A binder at this site on a HEPN domain-containing protein has to cover exposed hydrophobic side chains while accommodating the glutamates and lysines around them. The surface is mostly helical, and burying its charges without polar partners would be costly. The structures and outcomes described here were all model predictions, and experiments might show otherwise.

The target sequence was: MYNFQCMNIEFLKRKSQEFFEEVEVLLKRKKYNLSAFNLEQAIQLWIKYLIGKKIGDWAKTHYLSELVFQLSQAYEKEEILKFFKDNELFFDSLEDAYFTSRCFPKEFTENIVLKLLEKSKEFLKLIKEIIGEDFYEKEFS

The starting antibody Fv, numbered sequentially along each chain, was: VH: QVQLVQSGAEVKKPGSSVKVSCKASGGTFKMYYASWVRQAPGQGLEWMGSIYRKSGTTNYAQKFQGRVTITADESTSTAYMELSSLRSEDTAVYYCARTIVFIFDHWGQGTLVTVSS VL: DIQMTQSPSSVSASVGDRVTITCRASQGIRFFVNWYQQKPGKAPKLLIYAANKLASGVPSRFSGSGSGTDFTLTISSLQPEDFATYYCQQFLKGYTFGQGTKVEIK

The predicted pose of the binder on its target:
Amino acid sequence: MYNFQCMNIEFLKRKSQEFFEEVEVLLKRKKYNLSAFNLEQAIQLWIKYLIGKKIGDWAKTHYLSELVFQLSQAYEKEEILKFFKDNELFFDSLEDAYFTSRCFPKEFTENIVLKLLEKSKEFLKLIKEIIGEDFYEKEFS
Amino acid sequence: QVQLVQSGAEVKKPGSSVKVSCKASGGTFKMYYASWVRQAPGQGLEWMGSIYRKSGTTNYAQKFQGRVTITADESTSTAYMELSSLRSEDTAVYYCARTIVFIFDHWGQGTLVTVSS
Amino acid sequence: DIQMTQSPSSVSASVGDRVTITCRASQGIRFFVNWYQQKPGKAPKLLIYAANKLASGVPSRFSGSGSGTDFTLTISSLQPEDFATYYCQQFLKGYTFGQGTKVEIK
Repeated sequence: MYNFQCMNIEFLKRKSQEFFEEVEVLLKRKKYNLSAFNLEQAIQLWIKYLIGKKIGDWAKTHYLSELVFQLSQAYEKEEILKFFKDNELFFDSLEDAYFTSRCFPKEFTENIVLKLLEKSKEFLKLIKEIIGEDFYEKEFS
Repeated sequence: QVQLVQSGAEVKKPGSSVKVSCKASGGTFKMYYASWVRQAPGQGLEWMGSIYRKSGTTNYAQKFQGRVTITADESTSTAYMELSSLRSEDTAVYYCARTIVFIFDHWGQGTLVTVSS
Repeated sequence: DIQMTQSPSSVSASVGDRVTITCRASQGIRFFVNWYQQKPGKAPKLLIYAANKLASGVPSRFSGSGSGTDFTLTISSLQPEDFATYYCQQFLKGYTFGQGTKVEIK
């Protein structure tokens, strides 16, 4: 059993934001697989940050479905898991970017990455609306 | 902990309606989702429908669409299930359950509804 | 509708036995399955949620596994109080219960 102690998780938030900032840069350089990978990392780390902030730990998994389920459970907001259920293809495609190259010989196109980015922004907006956490807000130093 | 207390057993005639209540108790605890599941004698469990208390949004199993109405009263922490046009095959124990993120984590004691001539 | 098919329909076992109950979904449902225990004359009780997570207060002899279409509930060492009917339930689209597996103690 994990201990539910206070953890310093602010590095996860910062890393997620750094990955997200690179998505459009990599798109412009036509590095679509790497752009999709950065987007997946941004979303994965953001979810881990939110879970950790709420309950002091998170599932040691890279599957977004499991992380989104845990996030939904932690905040008791079924709208979060409903977003996953309504957008399974988006989450599957995003997971492909993480597990890809050796297990999934899928090539990401510009159009696919743009659609992933748009849906990711919808997810980030939902999180802000439902639990009040703003992905774009930076901490004051 | 949460307790779900249902109304008592009922005997009904074919063609009539029944309305079963389910009250959440245990302090200030609120029931966000209530679901109704029935079980005919010697049979398995069958989901009928659910209500999200805050919005009043309902989701019904297709089999019961048009015959079941699920409502909630926020002020009394009570959910209701009404089943109309009763038939003998509607004889069953009717359970309410609290649903949190699609998990039925607490169940009422059940209400036997007997439909006979 | 997503169908959930359990096997066996019944099992008779001795105290201390390992009991395995399977549940098959008619389509892929990832880990969106729960397991419930129901004793005669009682309401169902949550045992396992999300395929493999133990509900609060449930003894550790109960475990769940599987993903996709095939799921398993295991009782590692059967106890007298485990005489009951067990149901799987999918929660990907609406809710569908399996038909139940009755566990009887020899």

Each round was compared with the parent sequence, the best design up to that point.

The first round combined heavy Tyr52→Ile and Val101→Ser with light Phe31→Tyr and Phe32→Tyr. Heavy Tyr52 grazed target Glu79, while Val101 lay against target Ser72, Gln73, Glu76, Glu78 and Leu81. Light Phe31 covered target Ser65, Glu66 and Phe69, and light Phe32 covered target Leu81, Phe84 and Lys85. Predicted affinity fell sharply, and no reliable pose emerged. Making these packed side chains more polar may have been costly, although their effects could not be separated.

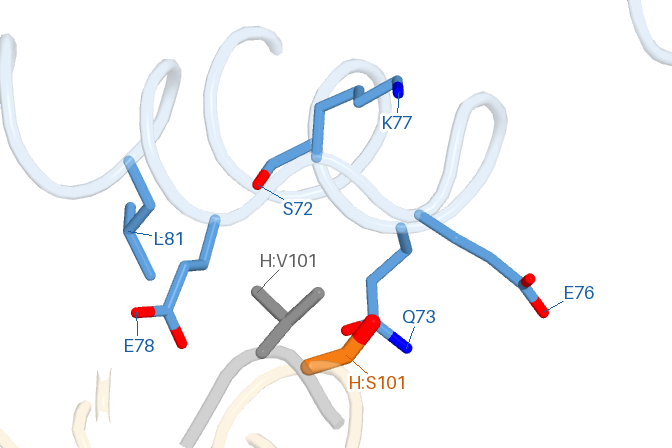
Heavy Val101→Ser is overlaid on the parent pose near target Gln73, Glu76 and Leu81, with the old side chain gray, the new one orange and target residues blue. These views use one predicted model apiece and draw its polar contacts as dashes; the text follows the consensus of the predictions, so the two can differ.

Round two introduced heavy Tyr52→Arg and Phe102→Trp with light Leu92→Tyr. Heavy Tyr52 and light Leu92 were peripheral, brushing target Glu79 and target Lys85 and Glu88, respectively, whereas heavy Phe102 rested on target Glu78, Leu81 and Lys85. The modelled interface deteriorated severely, leaving the antibody's placement uncertain. One possibility was that the larger indole did not fit the space occupied by phenylalanine.

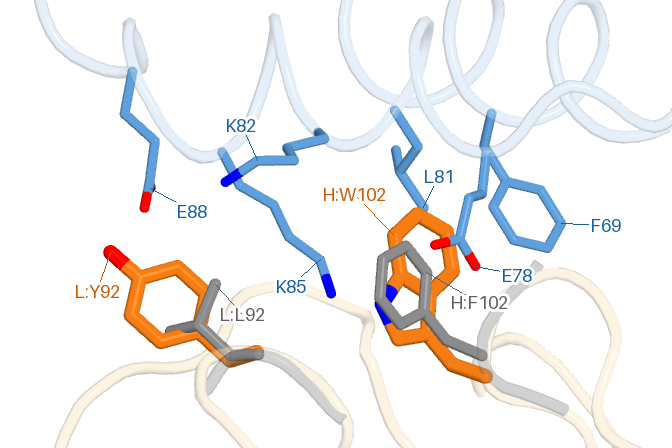
Heavy Phe102→Trp and light Leu92→Tyr are overlaid on the parent pose beside target Glu78, Leu81, Lys85 and Glu88.

In round three, heavy Tyr52→Arg, at the position skimming target Glu79, accompanied light Arg30→His and Tyr49→Trp. Light Arg30 packed against target Phe84 and formed salt bridges with Glu88 and Asp92, while framework Tyr49 touched target Phe69. The variant underperformed in silico and adopted a different pose. Heavy Arg52 now met target Tyr63 and paired with Glu95, and light Trp49 contacted target Phe69 and Gln73. Light His30 lay against target Ile55 and Asp57, hydrogen bonding to the Ile55 backbone. These new contacts apparently did not compensate for leaving the original arrangement.

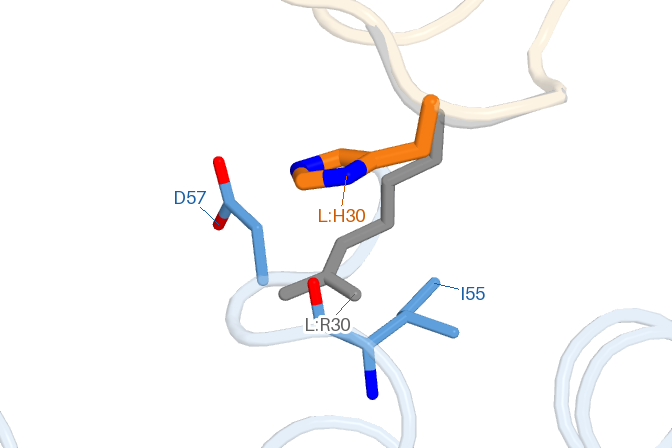
Light Arg30→His is shown near target Ile55 and Asp57, with the parent overlaid on the new pose.

Round four tested heavy Ile103→Leu with light Phe32→Ile and Phe91→Tyr. Heavy Ile103 only brushed target Phe69 and Gln73. Light Phe32 covered the target's Leu81, Phe84 and Lys85 patch, and Phe91 touched target Phe69 while its backbone hydrogen bonded to Lys85. Computed binding went down steeply, without a dependable pose. Isoleucine retains hydrophobicity but lacks a broad ring face, which may have mattered at light position 32.

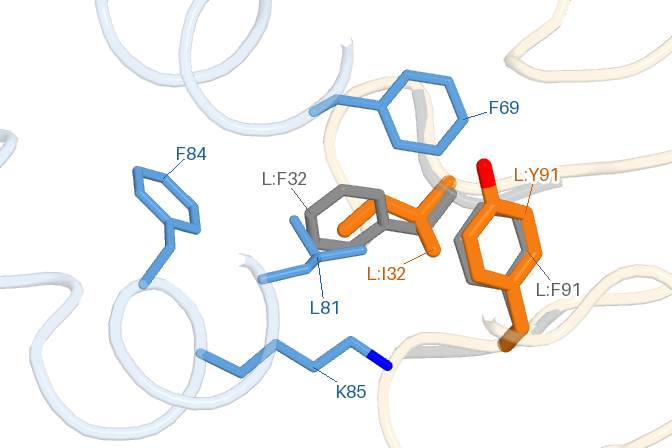
Light Phe91→Tyr and Phe32→Ile are overlaid on the parent pose beside target Phe69, Leu81, Phe84 and Lys85.

Round five brought heavy Tyr52→Asn, near target Glu79, together with light Phe31→Ser and Tyr49→Asp. Both light-chain rings had packed against target Phe69, with Phe31 also reaching Ser65 and Glu66. The mutations were predicted to destabilize the complex greatly, and the antibody could not be placed with confidence. Small polar replacements probably left target Phe69 poorly covered.

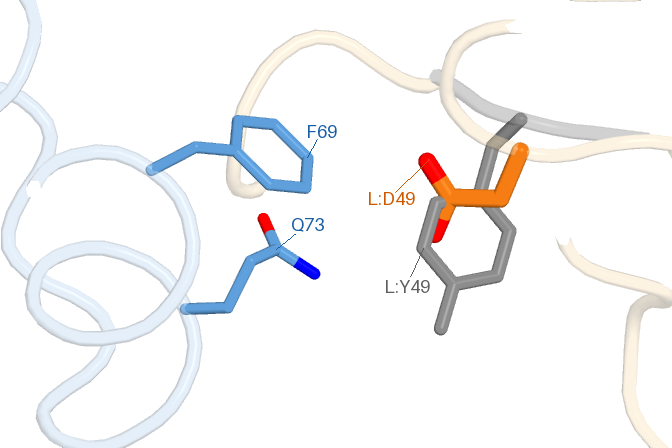
Light Tyr49→Asp is overlaid on the parent pose near target Phe69 and Gln73.

Round six changed only heavy Thr58→Ala, a CDR-H2 position with no persistent target contact. Predicted affinity was essentially unchanged. Alanine likewise stayed clear of the target, and the starting design remained the parent sequence.

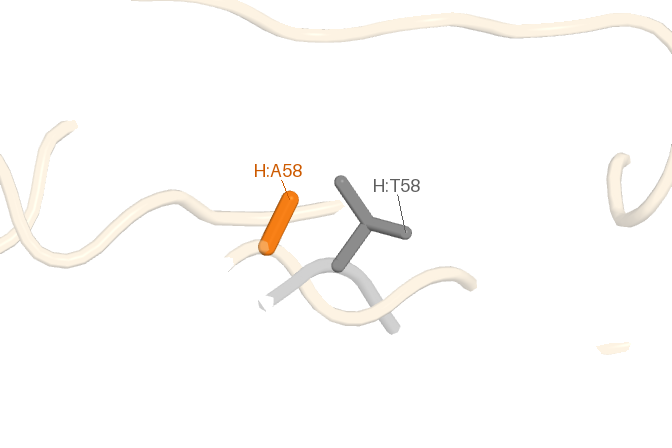
Heavy Thr58→Ala is shown, with no target residue close enough to draw.

Round seven made the single mutation heavy Arg53→Pro, also at a CDR-H2 position lacking steady target contact. The modelled interface improved, and this variant became the parent sequence. Proline did not engage the target itself, but heavy Tyr32 gained a hydrogen bond to target Glu76. Restricting the backbone may have helped position neighbouring loops, although the contacts did not establish a mechanism.

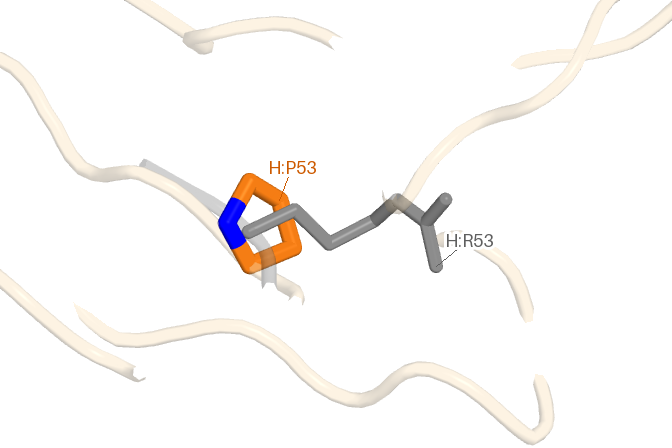
Heavy Arg53→Pro is shown, with no target residue within drawing range.

Round eight combined heavy Val101→Ile with light Arg30→Met, Phe31→Leu and Tyr49→Thr. Heavy Val101 retained its packing and now had a backbone hydrogen bond to target Glu78. Light Arg30 paired with target Glu88 and Asp92, and Phe31 and Tyr49 flanked target Phe69. Computed binding dropped far below that of the parent sequence, and no convincing pose remained. Methionine could offer those carboxylates neither charge nor a hydrogen bond donor, and the simultaneous loss of aromatic cover may have added to the cost.

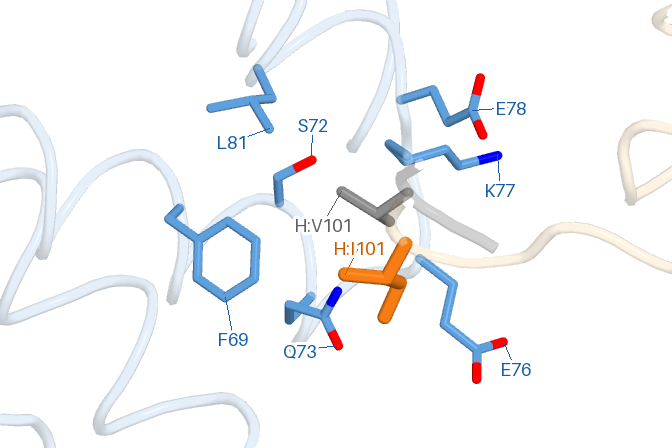
Heavy Val101→Ile is overlaid on the parent pose among target Ser72, Gln73, Glu76, Glu78 and Leu81.

Round nine applied light Phe31→Val, Tyr49→Leu and Ala50→Gly, all at residues touching target Phe69. The variant underperformed badly in silico and gave no trustworthy pose. Each replacement was smaller and none was polar, suggesting that this patch needed side-chain volume and shape as well as hydrophobicity.

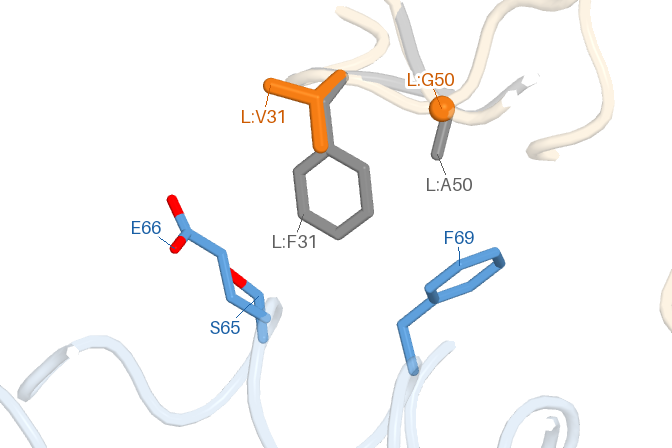
Light Phe31→Val and Ala50→Gly are overlaid on the parent pose beside target Ser65, Glu66 and Phe69.

Round ten introduced heavy Tyr32→Ile, Val101→Phe and Ile103→Tyr. Tyr32 hydrogen bonded to target Glu76, Val101 sat among target residues from Ser72 to Leu81, and Ile103 grazed target Phe69 and Gln73. Predicted affinity fell steeply, with the pose unresolved. The added rings may have crowded CDR-H3. Serine, isoleucine and phenylalanine at heavy position 101 had now all appeared in much poorer variants, consistent with a snug fit for valine, though none was tested alone.

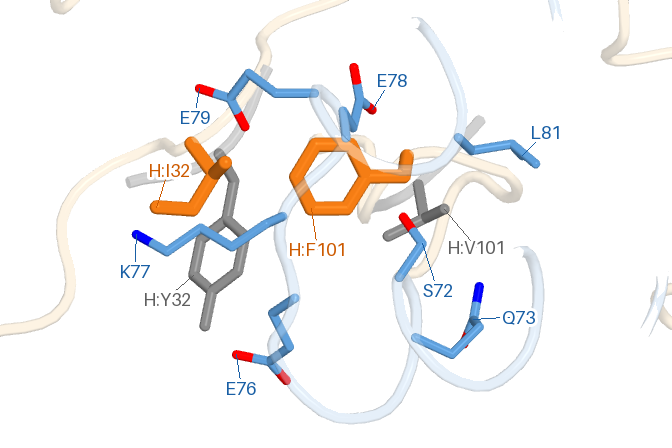
Heavy Val101→Phe and Tyr32→Ile are overlaid on the parent pose near target Gln73, Glu76, Glu78 and Leu81.

Round eleven combined heavy Thr58→Ala and Ile100→Arg with light Arg30→Tyr and Leu92→Tyr. Heavy Thr58 had no stable contact, and Ile100 lay against target Glu76. Light Arg30 contacted target Phe84, Glu88 and Asp92, while Leu92 skimmed target Lys85 and Glu88. The set was predicted to stabilize the complex and was carried forward as the parent sequence.

Heavy Arg100 formed a salt bridge with target Glu76, giving that acid a complementary partner. Light Tyr30 gave up the arginine's salt bridges but kept contact with target Phe84. Both new tyrosines packed against and hydrogen bonded to target Glu88, and the light Tyr92 backbone bonded to target Lys85. Heavy Ala58, still out of contact and neutral when tested alone, probably contributed little; credit among the others could not be divided.

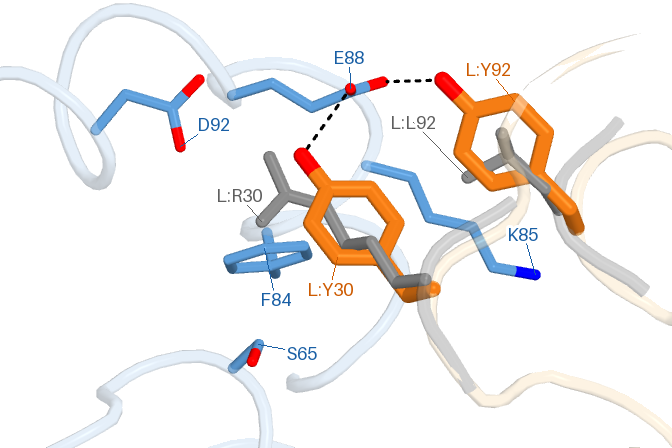
Light Arg30→Tyr and Leu92→Tyr are shown with target Phe84, Lys85, Glu88 and Asp92.

Round twelve tested heavy Tyr32→Pro and Ile103→Gln with the reversion light Tyr92→Leu. Heavy Tyr32 bonded to target Glu76, heavy Ile103 barely reached target Gln73, and light Tyr92 engaged target Lys85 and Glu88. The modelled interface deteriorated drastically and no reliable pose was found. Leucine could not replace the tyrosine hydroxyl, but earlier parents had docked with it, so a polar residue at heavy position 103 may also have disturbed the loop.

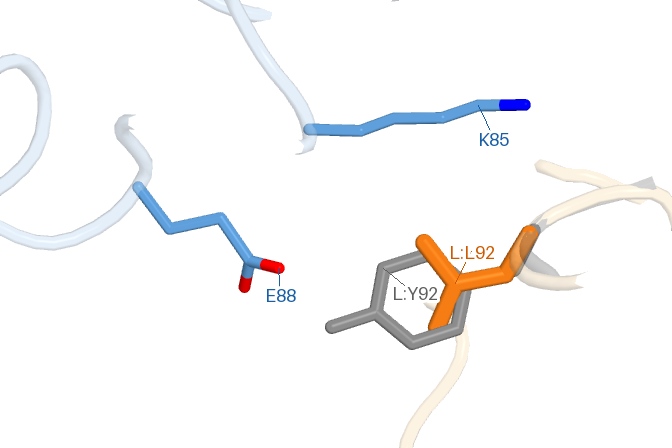
Light Tyr92→Leu is overlaid on the parent pose beside target Lys85 and Glu88.

Round thirteen made heavy Arg100→Lys and Phe102→Tyr with light Phe32→Tyr and Tyr92→Asn. Heavy Arg100 paired with target Glu76, while Phe102 contacted target Glu78, Leu81, Lys82 and Lys85. Light Phe32 covered target Leu81, Phe84 and Lys85, and Tyr92 bonded to target Lys85 and Glu88. Computed binding went down sharply, leaving the pose in doubt. Shortening light residue 92 or adding a hydroxyl at light position 32, as in round one, could have been responsible.

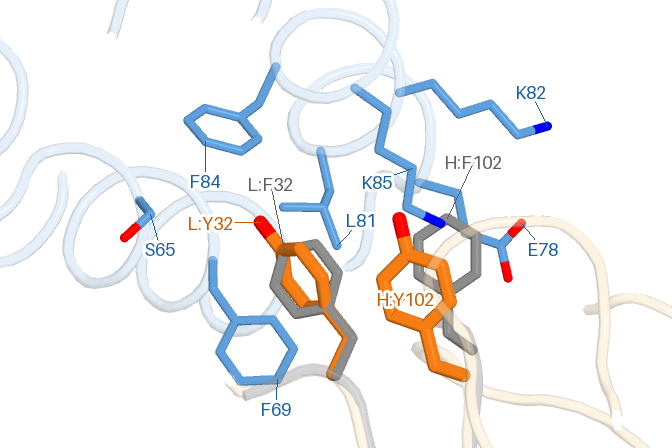
Heavy Phe102→Tyr and light Phe32→Tyr are overlaid on the parent pose near target Glu78, Leu81, Phe84 and Lys85.

Round fourteen combined heavy Tyr32→Pro and Phe102→Tyr with light Gly94→Asp. Heavy Tyr32 bonded to target Glu76, heavy Phe102 spanned target Glu78 to Lys85, and light Gly94 had no lasting contact. Predicted affinity rose, and all three mutations were kept. Heavy Tyr102 retained the backbone hydrogen bond to target Glu78, added a bond to that residue's backbone, and packed against Glu78 and Leu81 but no longer the lysines. Heavy Pro32 and light Asp94 made no steady contact, and heavy Val101 lost its backbone bond to target Glu78. The tyrosine's added bond may have helped, but was not isolated. Both heavy-chain mutations had appeared in much poorer variants, suggesting that their companions or context had caused those losses.

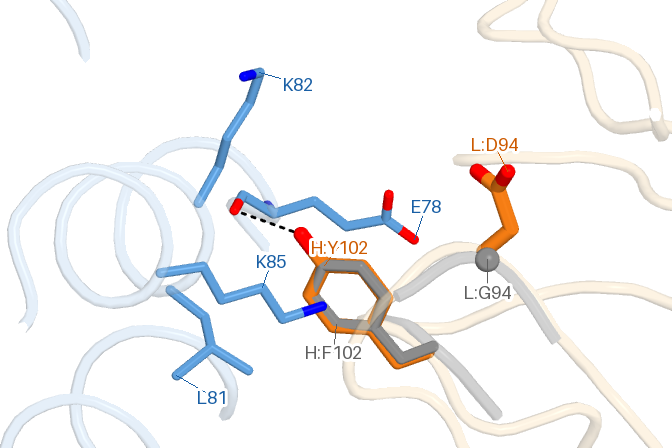
Heavy Phe102→Tyr and light Gly94→Asp are shown with target Glu78, Leu81, Lys82 and Lys85.

This variant was the best overall, with a confidently modelled interface, and it far outperformed the starting design in silico. It carried heavy Pro32, Pro53, Ala58, Arg100 and Tyr102 and light Tyr30, Tyr92 and Asp94.

Its sequence was: VH: QVQLVQSGAEVKKPGSSVKVSCKASGGTFKMPYASWVRQAPGQGLEWMGSIYPKSGTANYAQKFQGRVTITADESTSTAYMELSSLRSEDTAVYYCARTRVYIFDHWGQGTLVTVSS VL: DIQMTQSPSSVSASVGDRVTITCRASQGIYFFVNWYQQKPGKAPKLLIYAANKLASGVPSRFSGSGSGTDFTLTISSLQPEDFATYYCQQFYKDYTFGQGTKVEIK

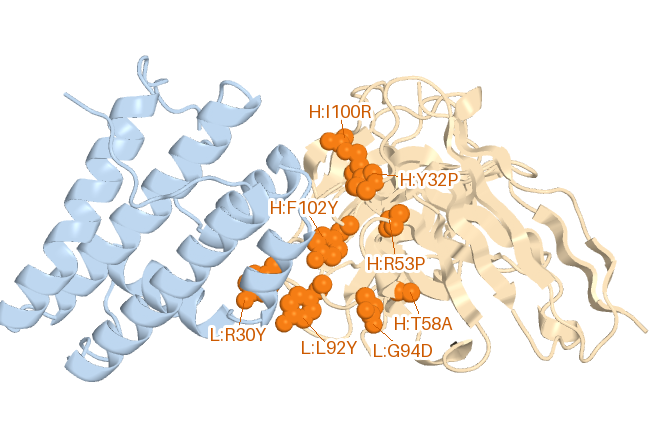
The final complex is shown with the target pale blue, the binder pale orange and side chains differing from the start as orange spheres.

The predictions favored an aromatic core, with light Phe31, Tyr49 and Phe91 and the small Ala50 around target Phe69, and light Phe32 across target Leu81, Phe84 and Lys85. In CDR-H3 they favored a compact valine at heavy position 101, arginine at 100 opposite target Glu76, and tyrosine at 102 beside heavy Tyr33 on target Glu78. Tyrosines at light positions 30 and 92 suited target Glu88, combining packing with hydrogen bonds, and proline at heavy position 53 helped without direct contact. The predictions disfavored shrinking the rings around target Phe69, replacing light Phe32, or altering heavy Val101 or Ile103, although these cautions all rested on mutations tested in combination.